Mutating a minibinder against a TraK domain-containing protein

The target was a TraK domain-containing protein from Enterobacteriaceae, possibly a single domain of it. The site combined a helix face with the exposed edge of a neighboring strand. All structures and outcomes here came from prediction, not from measurement.

Target sequence: RHWETAQAYEKLLIALNRAVLTDTIPDGYGEGKPLADGINVPGGFSATPQKAWSGDKLRVDSYELRNANTWGVALREQDFWKPGVRAVMFDSNAQTLMGGGRLTVTVIRENGEGTDGQR

Starting binder, 66 residues: SLEEEAEETIKRIKKYLEEEEKENPDVKKLPPSLVIPLESAAGDFYVSISFDEKGRLIIFPEKKKN

Modelled complex:
Amino acid sequence: RHWETAQAYEKLLIALNRAVLTDTIPDGYGEGKPLADGINVPGGFSATPQKAWSGDKLRVDSYELRNANTWGVALREQDFWKPGVRAVMFDSNAQTLMGGGRLTVTVIRENGEGTDGQR
Amino acid sequence: SLEEEAEETIKRIKKYLEEEEKENPDVKKLPPSLVIPLESAAGDFYVSISFDEKGRLIIFPEKKKN
Repeated sequence: RHWETAQAYEKLLIALNRAVLTDTIPDGYGEGKPLADGINVPGGFSATPQKAWSGDKLRVDSYELRNANTWGVALREQDFWKPGVRAVMFDSNAQTLMGGGRLTVTVIRENGEGTDGQR
Repeated sequence: SLEEEAEETIKRIKKYLEEEEKENPDVKKLPPSLVIPLESAAGDFYVSISFDEKGRLIIFPEKKKN
């Protein structure tokens, strides 16, 4: 498993998240539409697709979550993990999203390319 | 061991972030909270990366739950 020990892998994930924060498309990536069901949406939340970038091996999907409940909900990045997800980023370090609050969640995941990913 | 793999991963990430911070003074554009799930021969783990209110790096591993 080259990904677990490859130094370029961690750099790539961090660089992609930084690029999202600065709204700067990385070389080799093209714009697209975020996956419609790309994240698990907590009960009483809505998710609005924001941006998607697709490269050769990875894609980035960003969503704005809104907590439509009247109470706060604790969120952890691990709650948005699925098979194929390689990183999850929040635009806030708050542990609880208040009622009516918003949070941008960015997910880096496998793009489905990489013909030997089924090993 | 899992602890050794996690520590090596954290060292690489710290070094990278320090180098990027030197070249990118707009460090506040880094994610306030980022979690990377990793797989290794010694087991699976998460690496949590965040920055405190003074911009200091907080990084630690966490085991995945079954």

The binder's first helix lay against the target helix, where hydrophobic Ile14 sat among charged Glu10, Lys11 and Arg18. In the binder's first strand, Ser33 and Val35 made backbone hydrogen bonds with target Phe90 and Val88. Each design was made from, and compared with, the best so far, called the parent.

E20M, in the first helix, ranked better. The glutamate had formed a salt bridge with target Arg18; methionine still lay against that arginine and also reached Ile14. A flexible, uncharged side chain may suit this border between polar and hydrophobic surface. This design became the parent.

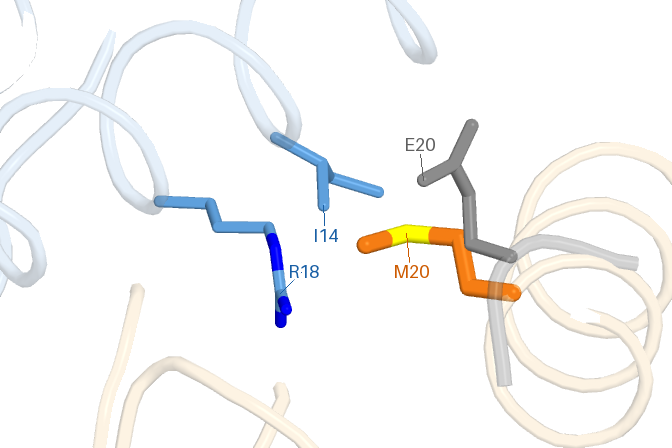
E20M beside target Ile14 and Arg18, with the old side chain gray, the new one orange and target residues blue. In every panel, a dashed line is a polar contact in that particular model; the text counts only contacts that most of the models share.

K64V left the ranking about level and was not kept. Neither side chain at this loop position made lasting contact with the target.

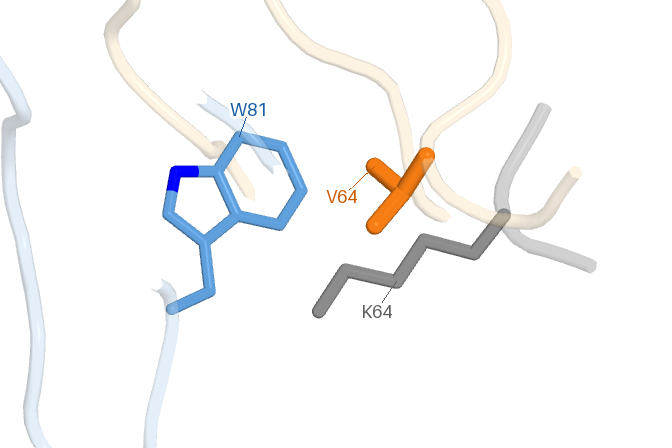
K64V with target Trp81.

V35K/K64I was disfavored by the calculation. Binder Val35 had rested against target Glu77 within the strand pairing, and the variant could not be placed reliably. Losing a strand-favoring valine seemed the likelier cause, although neither mutation was tested alone.

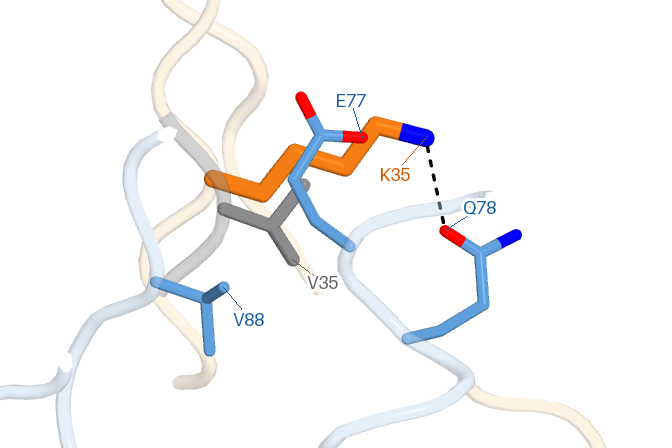
V35K with target Glu77, Gln78 and Val88.

M20Y/Y46L ranked worse. Binder Met20 had contacted target Ile14 and Arg18, while Tyr46, on the binder's second strand, had covered target Gln78 and Trp81. With no trustworthy model of the complex, added bulk at one position could not be distinguished from a lost ring at the other.

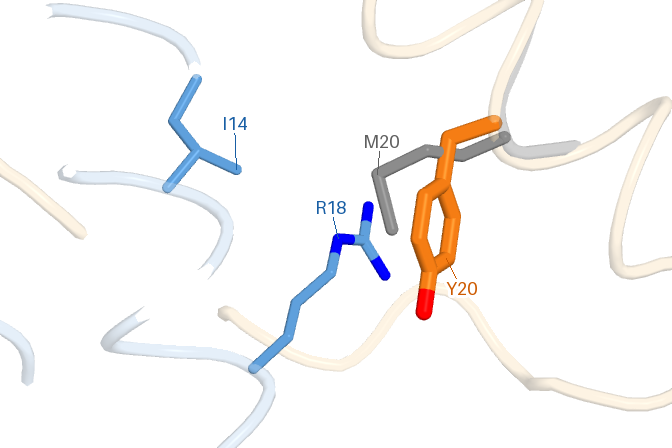
M20Y with target Ile14 and Arg18.

R12I was predicted to impair binding. This first-helix arginine had made a salt bridge with target Glu10, which isoleucine cannot form. That loss was a plausible cause, though the new binding geometry was uncertain.

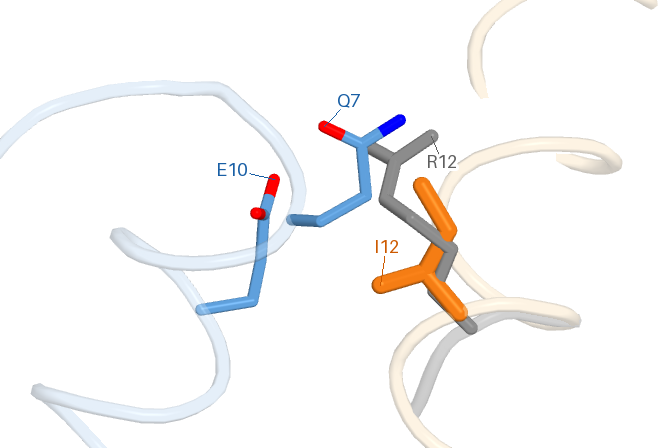
R12I with target Gln7 and Glu10.

With I13A, the modelled interaction got far weaker. The isoleucine had extended from the first helix to target Glu10 and Ile14. No dependable arrangement emerged for alanine, which was probably too small to fill the space between the helices.

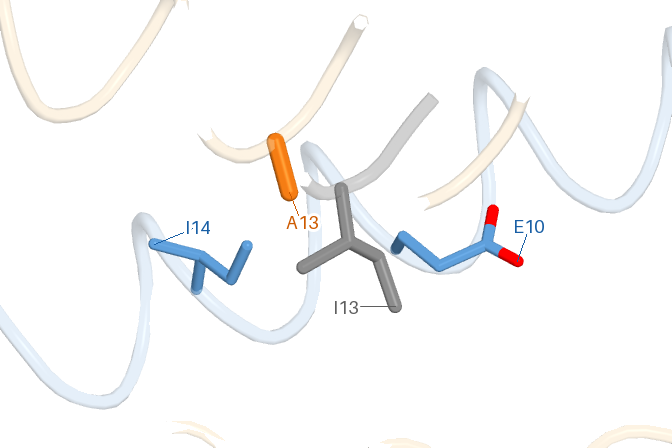
I13A with target Glu10 and Ile14.

A6K/T9I, both in the first helix, ranked worse. Binder Ala6 had no regular partner on the target, whereas Thr9 had touched target Glu10. The variant's placement was unresolved, so contacts could not assign the blame.

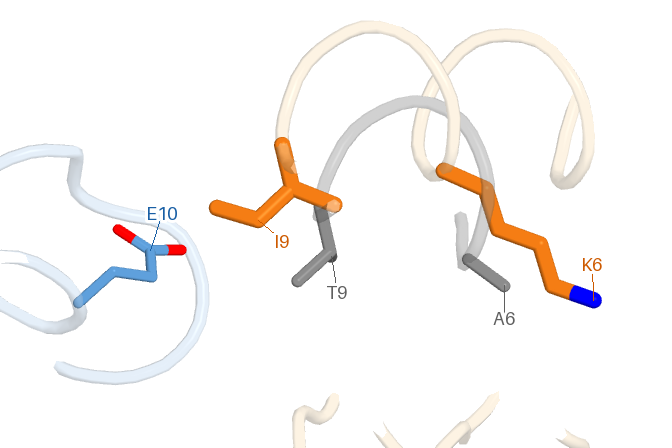
T9I and A6K with target Glu10.

P32F/P37L ranked far better. In the loop before the binder's first strand, Pro32 had lain against target Asp91 and Ser92; phenylalanine instead met hydrophobic Leu21 and Met89. Binder Leu37 retained proline's contacts with target Trp81 and Arg86, and its backbone gained hydrogen bonds to target Tyr9 and the Arg86 backbone. Proline lacks an amide hydrogen, so replacing it plausibly extended the strand pairing. Either mutation could have driven the gain, and both entered the parent.

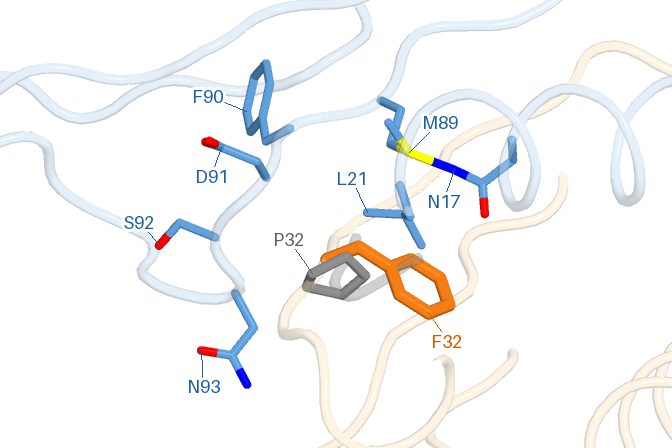
P32F with target residues including Leu21, Met89, Asp91 and Ser92.

The calculation disfavored I13M/Y46R. Binder Met13 kept target Ile14 and added Glu10, but Arg46 held only target Trp81, losing tyrosine's contact with Gln78. Binder Val27 also lost target Arg18 and Leu21. The cost could not be divided between the mutations.

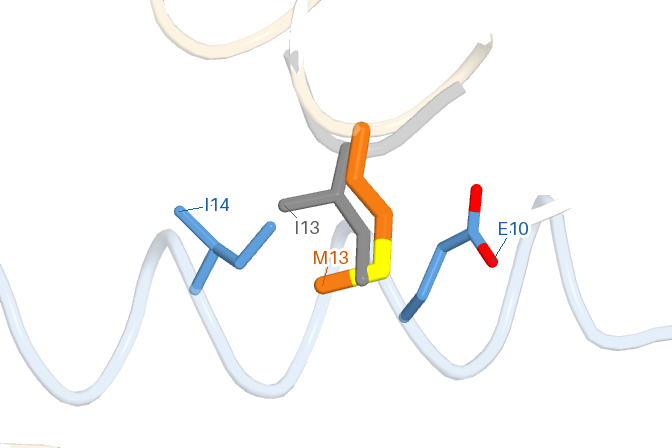
I13M with target Glu10 and Ile14.

T9N/F32Y ranked about the same, and the parent stayed. Binder position 9 only grazed target Glu10 with either side chain. Tyrosine met target Leu21 and Met89 as phenylalanine had, suggesting that this patch accepted either ring.

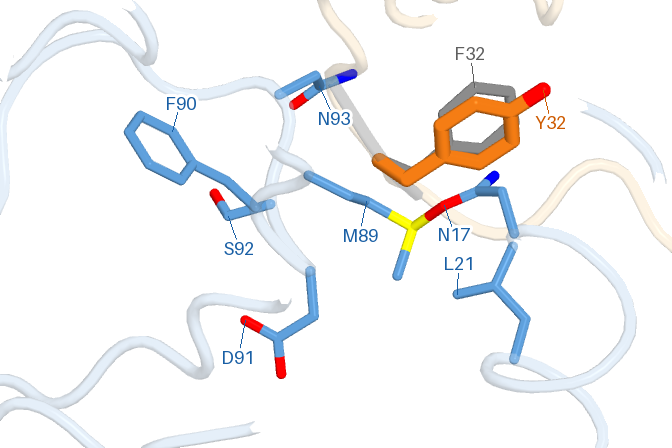
F32Y with target residues including Asn17, Leu21 and Met89.

R12A/E62D weakened the modelled interaction. Alanine gave up the salt bridge to target Glu10 and the contact with Gln7. On the binder's third strand, the shorter aspartate lost glutamate's hydrogen bond to target Gln78. Together with R12I, this suggested a need for the arginine, though E62D may have contributed.

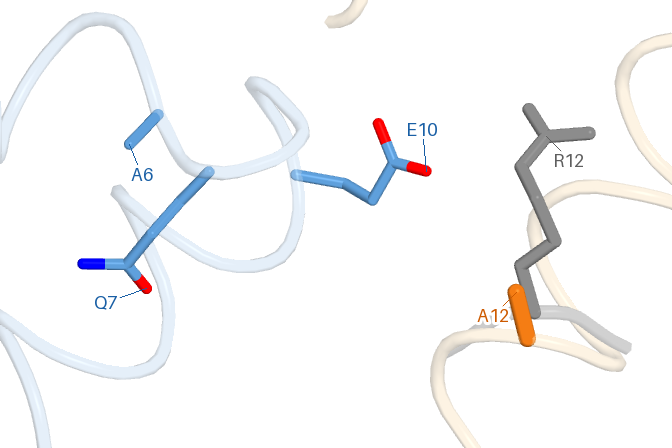
R12A with target Ala6, Gln7 and Glu10.

E39L was predicted to impair binding severely. Glu39, on the binder's first strand, had formed a salt bridge with target Arg86. The leucine variant could not be positioned with confidence, but loss of that charge pair was a likely explanation.

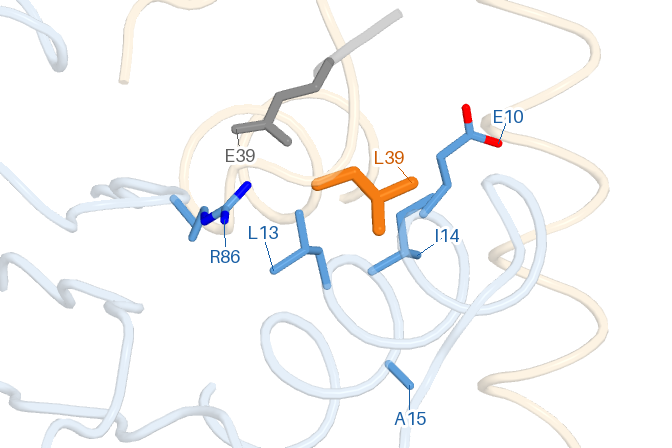
E39L laid onto the parent's pose, with target Glu10, Leu13, Ile14, Ala15 and Arg86.

M20Q made little difference to the ranking and was not retained. In this parent, methionine contacted target Lys11, Ile14, Ala15 and Arg18, whereas glutamine merely brushed Arg18. The earlier gain from E20M may therefore have owed more to removing the acid than to adding hydrophobic contact.

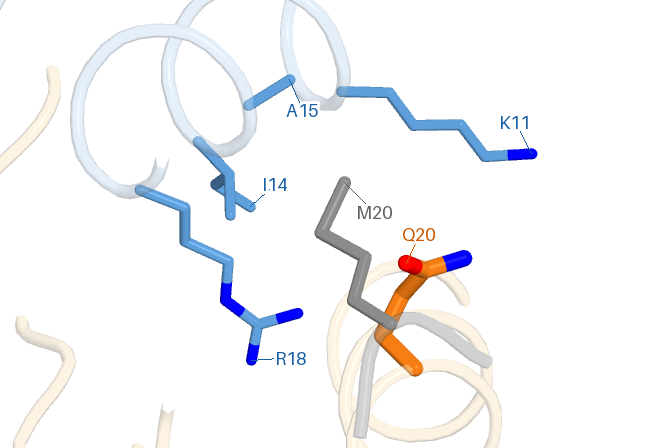
M20Q with target Lys11, Ile14, Ala15 and Arg18.

M20Q/Y46F also ranked about level, leaving the parent in place. Glutamine again made minimal contact, while binder Phe46 preserved the contacts with target Gln78 and Trp81. The tyrosine hydroxyl appeared dispensable.

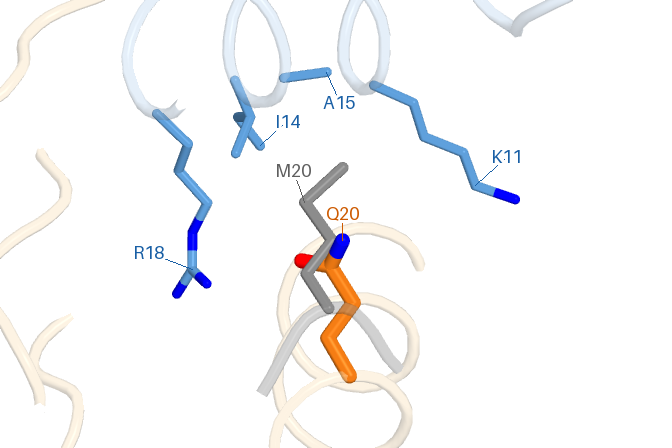
M20Q in the double mutant, with target Lys11, Ile14, Ala15 and Arg18.

L17M/L38E was strongly favored by the calculation. In the binder's first helix, Leu17 had only skimmed target Ile14 and Arg18, while methionine settled against Ile14. On the binder's first strand, Leu38 had contacted target Tyr9 and Glu10; glutamate lay against Glu10 despite their like charges. Binder Glu62 also regained a salt bridge with target Arg76 that had disappeared with E20M. Methionine's longer reach may have helped, but the two effects were not separated. Both mutations were carried forward.

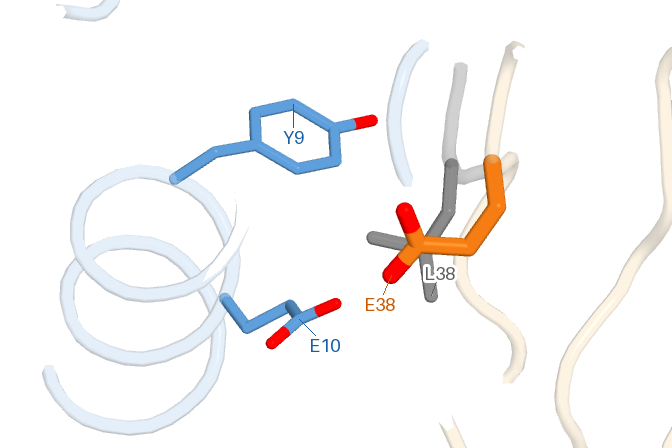
L38E with target Tyr9 and Glu10.

E38V ranked worse. Valine removed the apparent repulsion but hardly reached target Tyr9 and Glu10, and the bridge from binder Glu62 to target Arg76 was lost. A short, branched side chain seemed a poorer fit here.

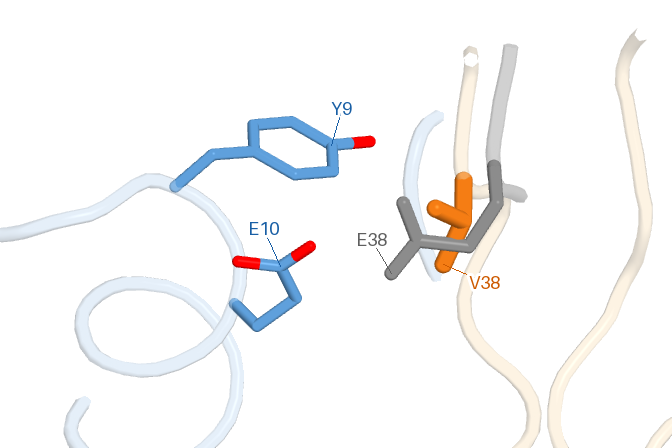
E38V with target Tyr9 and Glu10.

D26E/E38V was likewise disfavored. Position 26, in the binder's second helix, had no persistent target contact with either acid. Valine again made only glancing contact and the bridge to target Arg76 again disappeared, so E38V probably accounted for the result.

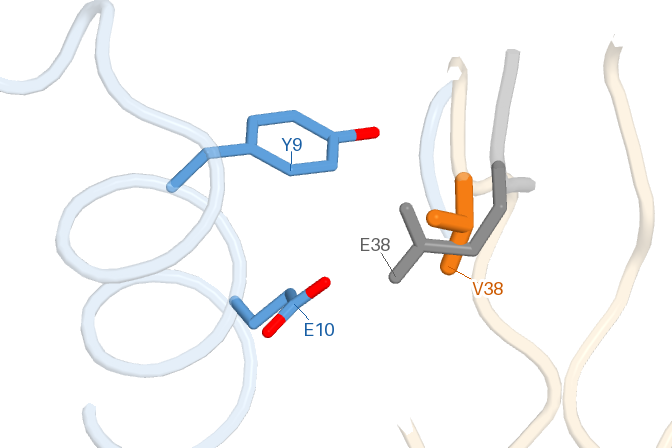
E38V in the double mutant, with target Tyr9 and Glu10.

E8K left the prediction essentially unchanged and was not adopted. This first-helix position did not engage the target with either charge.

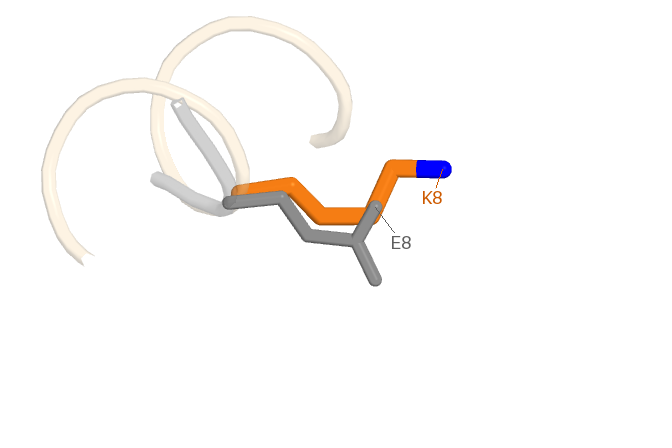
E8K, with no target residue close enough to be drawn.

E38D ranked far worse. Aspartate kept a negative charge near target Glu10 but lost glutamate's close fit against it. Binder Leu37 lost its hydrogen bond to target Tyr9, and binder Val35 and Tyr46 both lost target Trp81. The shorter acid, a poor strand former, may have unsettled the strand while retaining the repulsion.

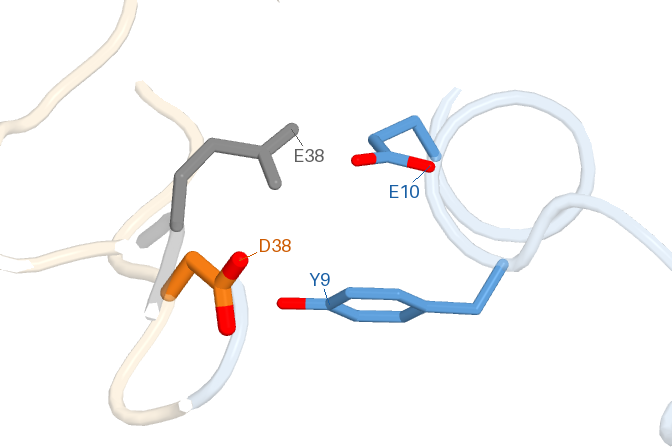
E38D with target Tyr9 and Glu10.

The best design overall carried L17M/E20M/P32F/P37L/L38E and ranked far better than the start, with a confidently predicted interface.

Final sequence: SLEEEAEETIKRIKKYMEEMEKENPDVKKLPFSLVILEESAAGDFYVSISFDEKGRLIIFPEKKKN

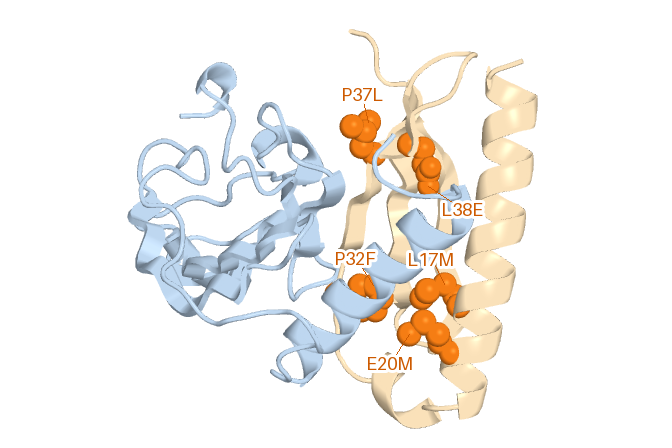
The final complex, with the target pale blue, the binder pale orange and side chains that differ from the start as orange spheres.

The predictions favored a binder strand whose backbone paired through positions 33, 35 and 37 with target Phe90, Val88 and Arg86, with valine at 35. Leucine rather than proline at 37 was favored together with an aromatic ring at 32 facing target Leu21 and Met89. Binder position 46 accepted tyrosine or phenylalanine against target Gln78 and Trp81.

Along the binder helix, the calculation preferred isoleucine at 13 and an uncharged, flexible residue at 20. Methionine at 17, against target Ile14, was favored jointly with glutamate at 38, despite the neighboring target acid. Salt bridges ran from binder Arg12, Glu39 and Glu62 to target Glu10, Arg86 and Arg76, respectively.

The changes to avoid, on these predictions, were hydrophobic replacements for binder Arg12 or Glu39, truncation of Ile13, and valine or aspartate at 38. Lysine at 35 and nonaromatic residues at 46 were also disfavored, though tested only alongside other mutations.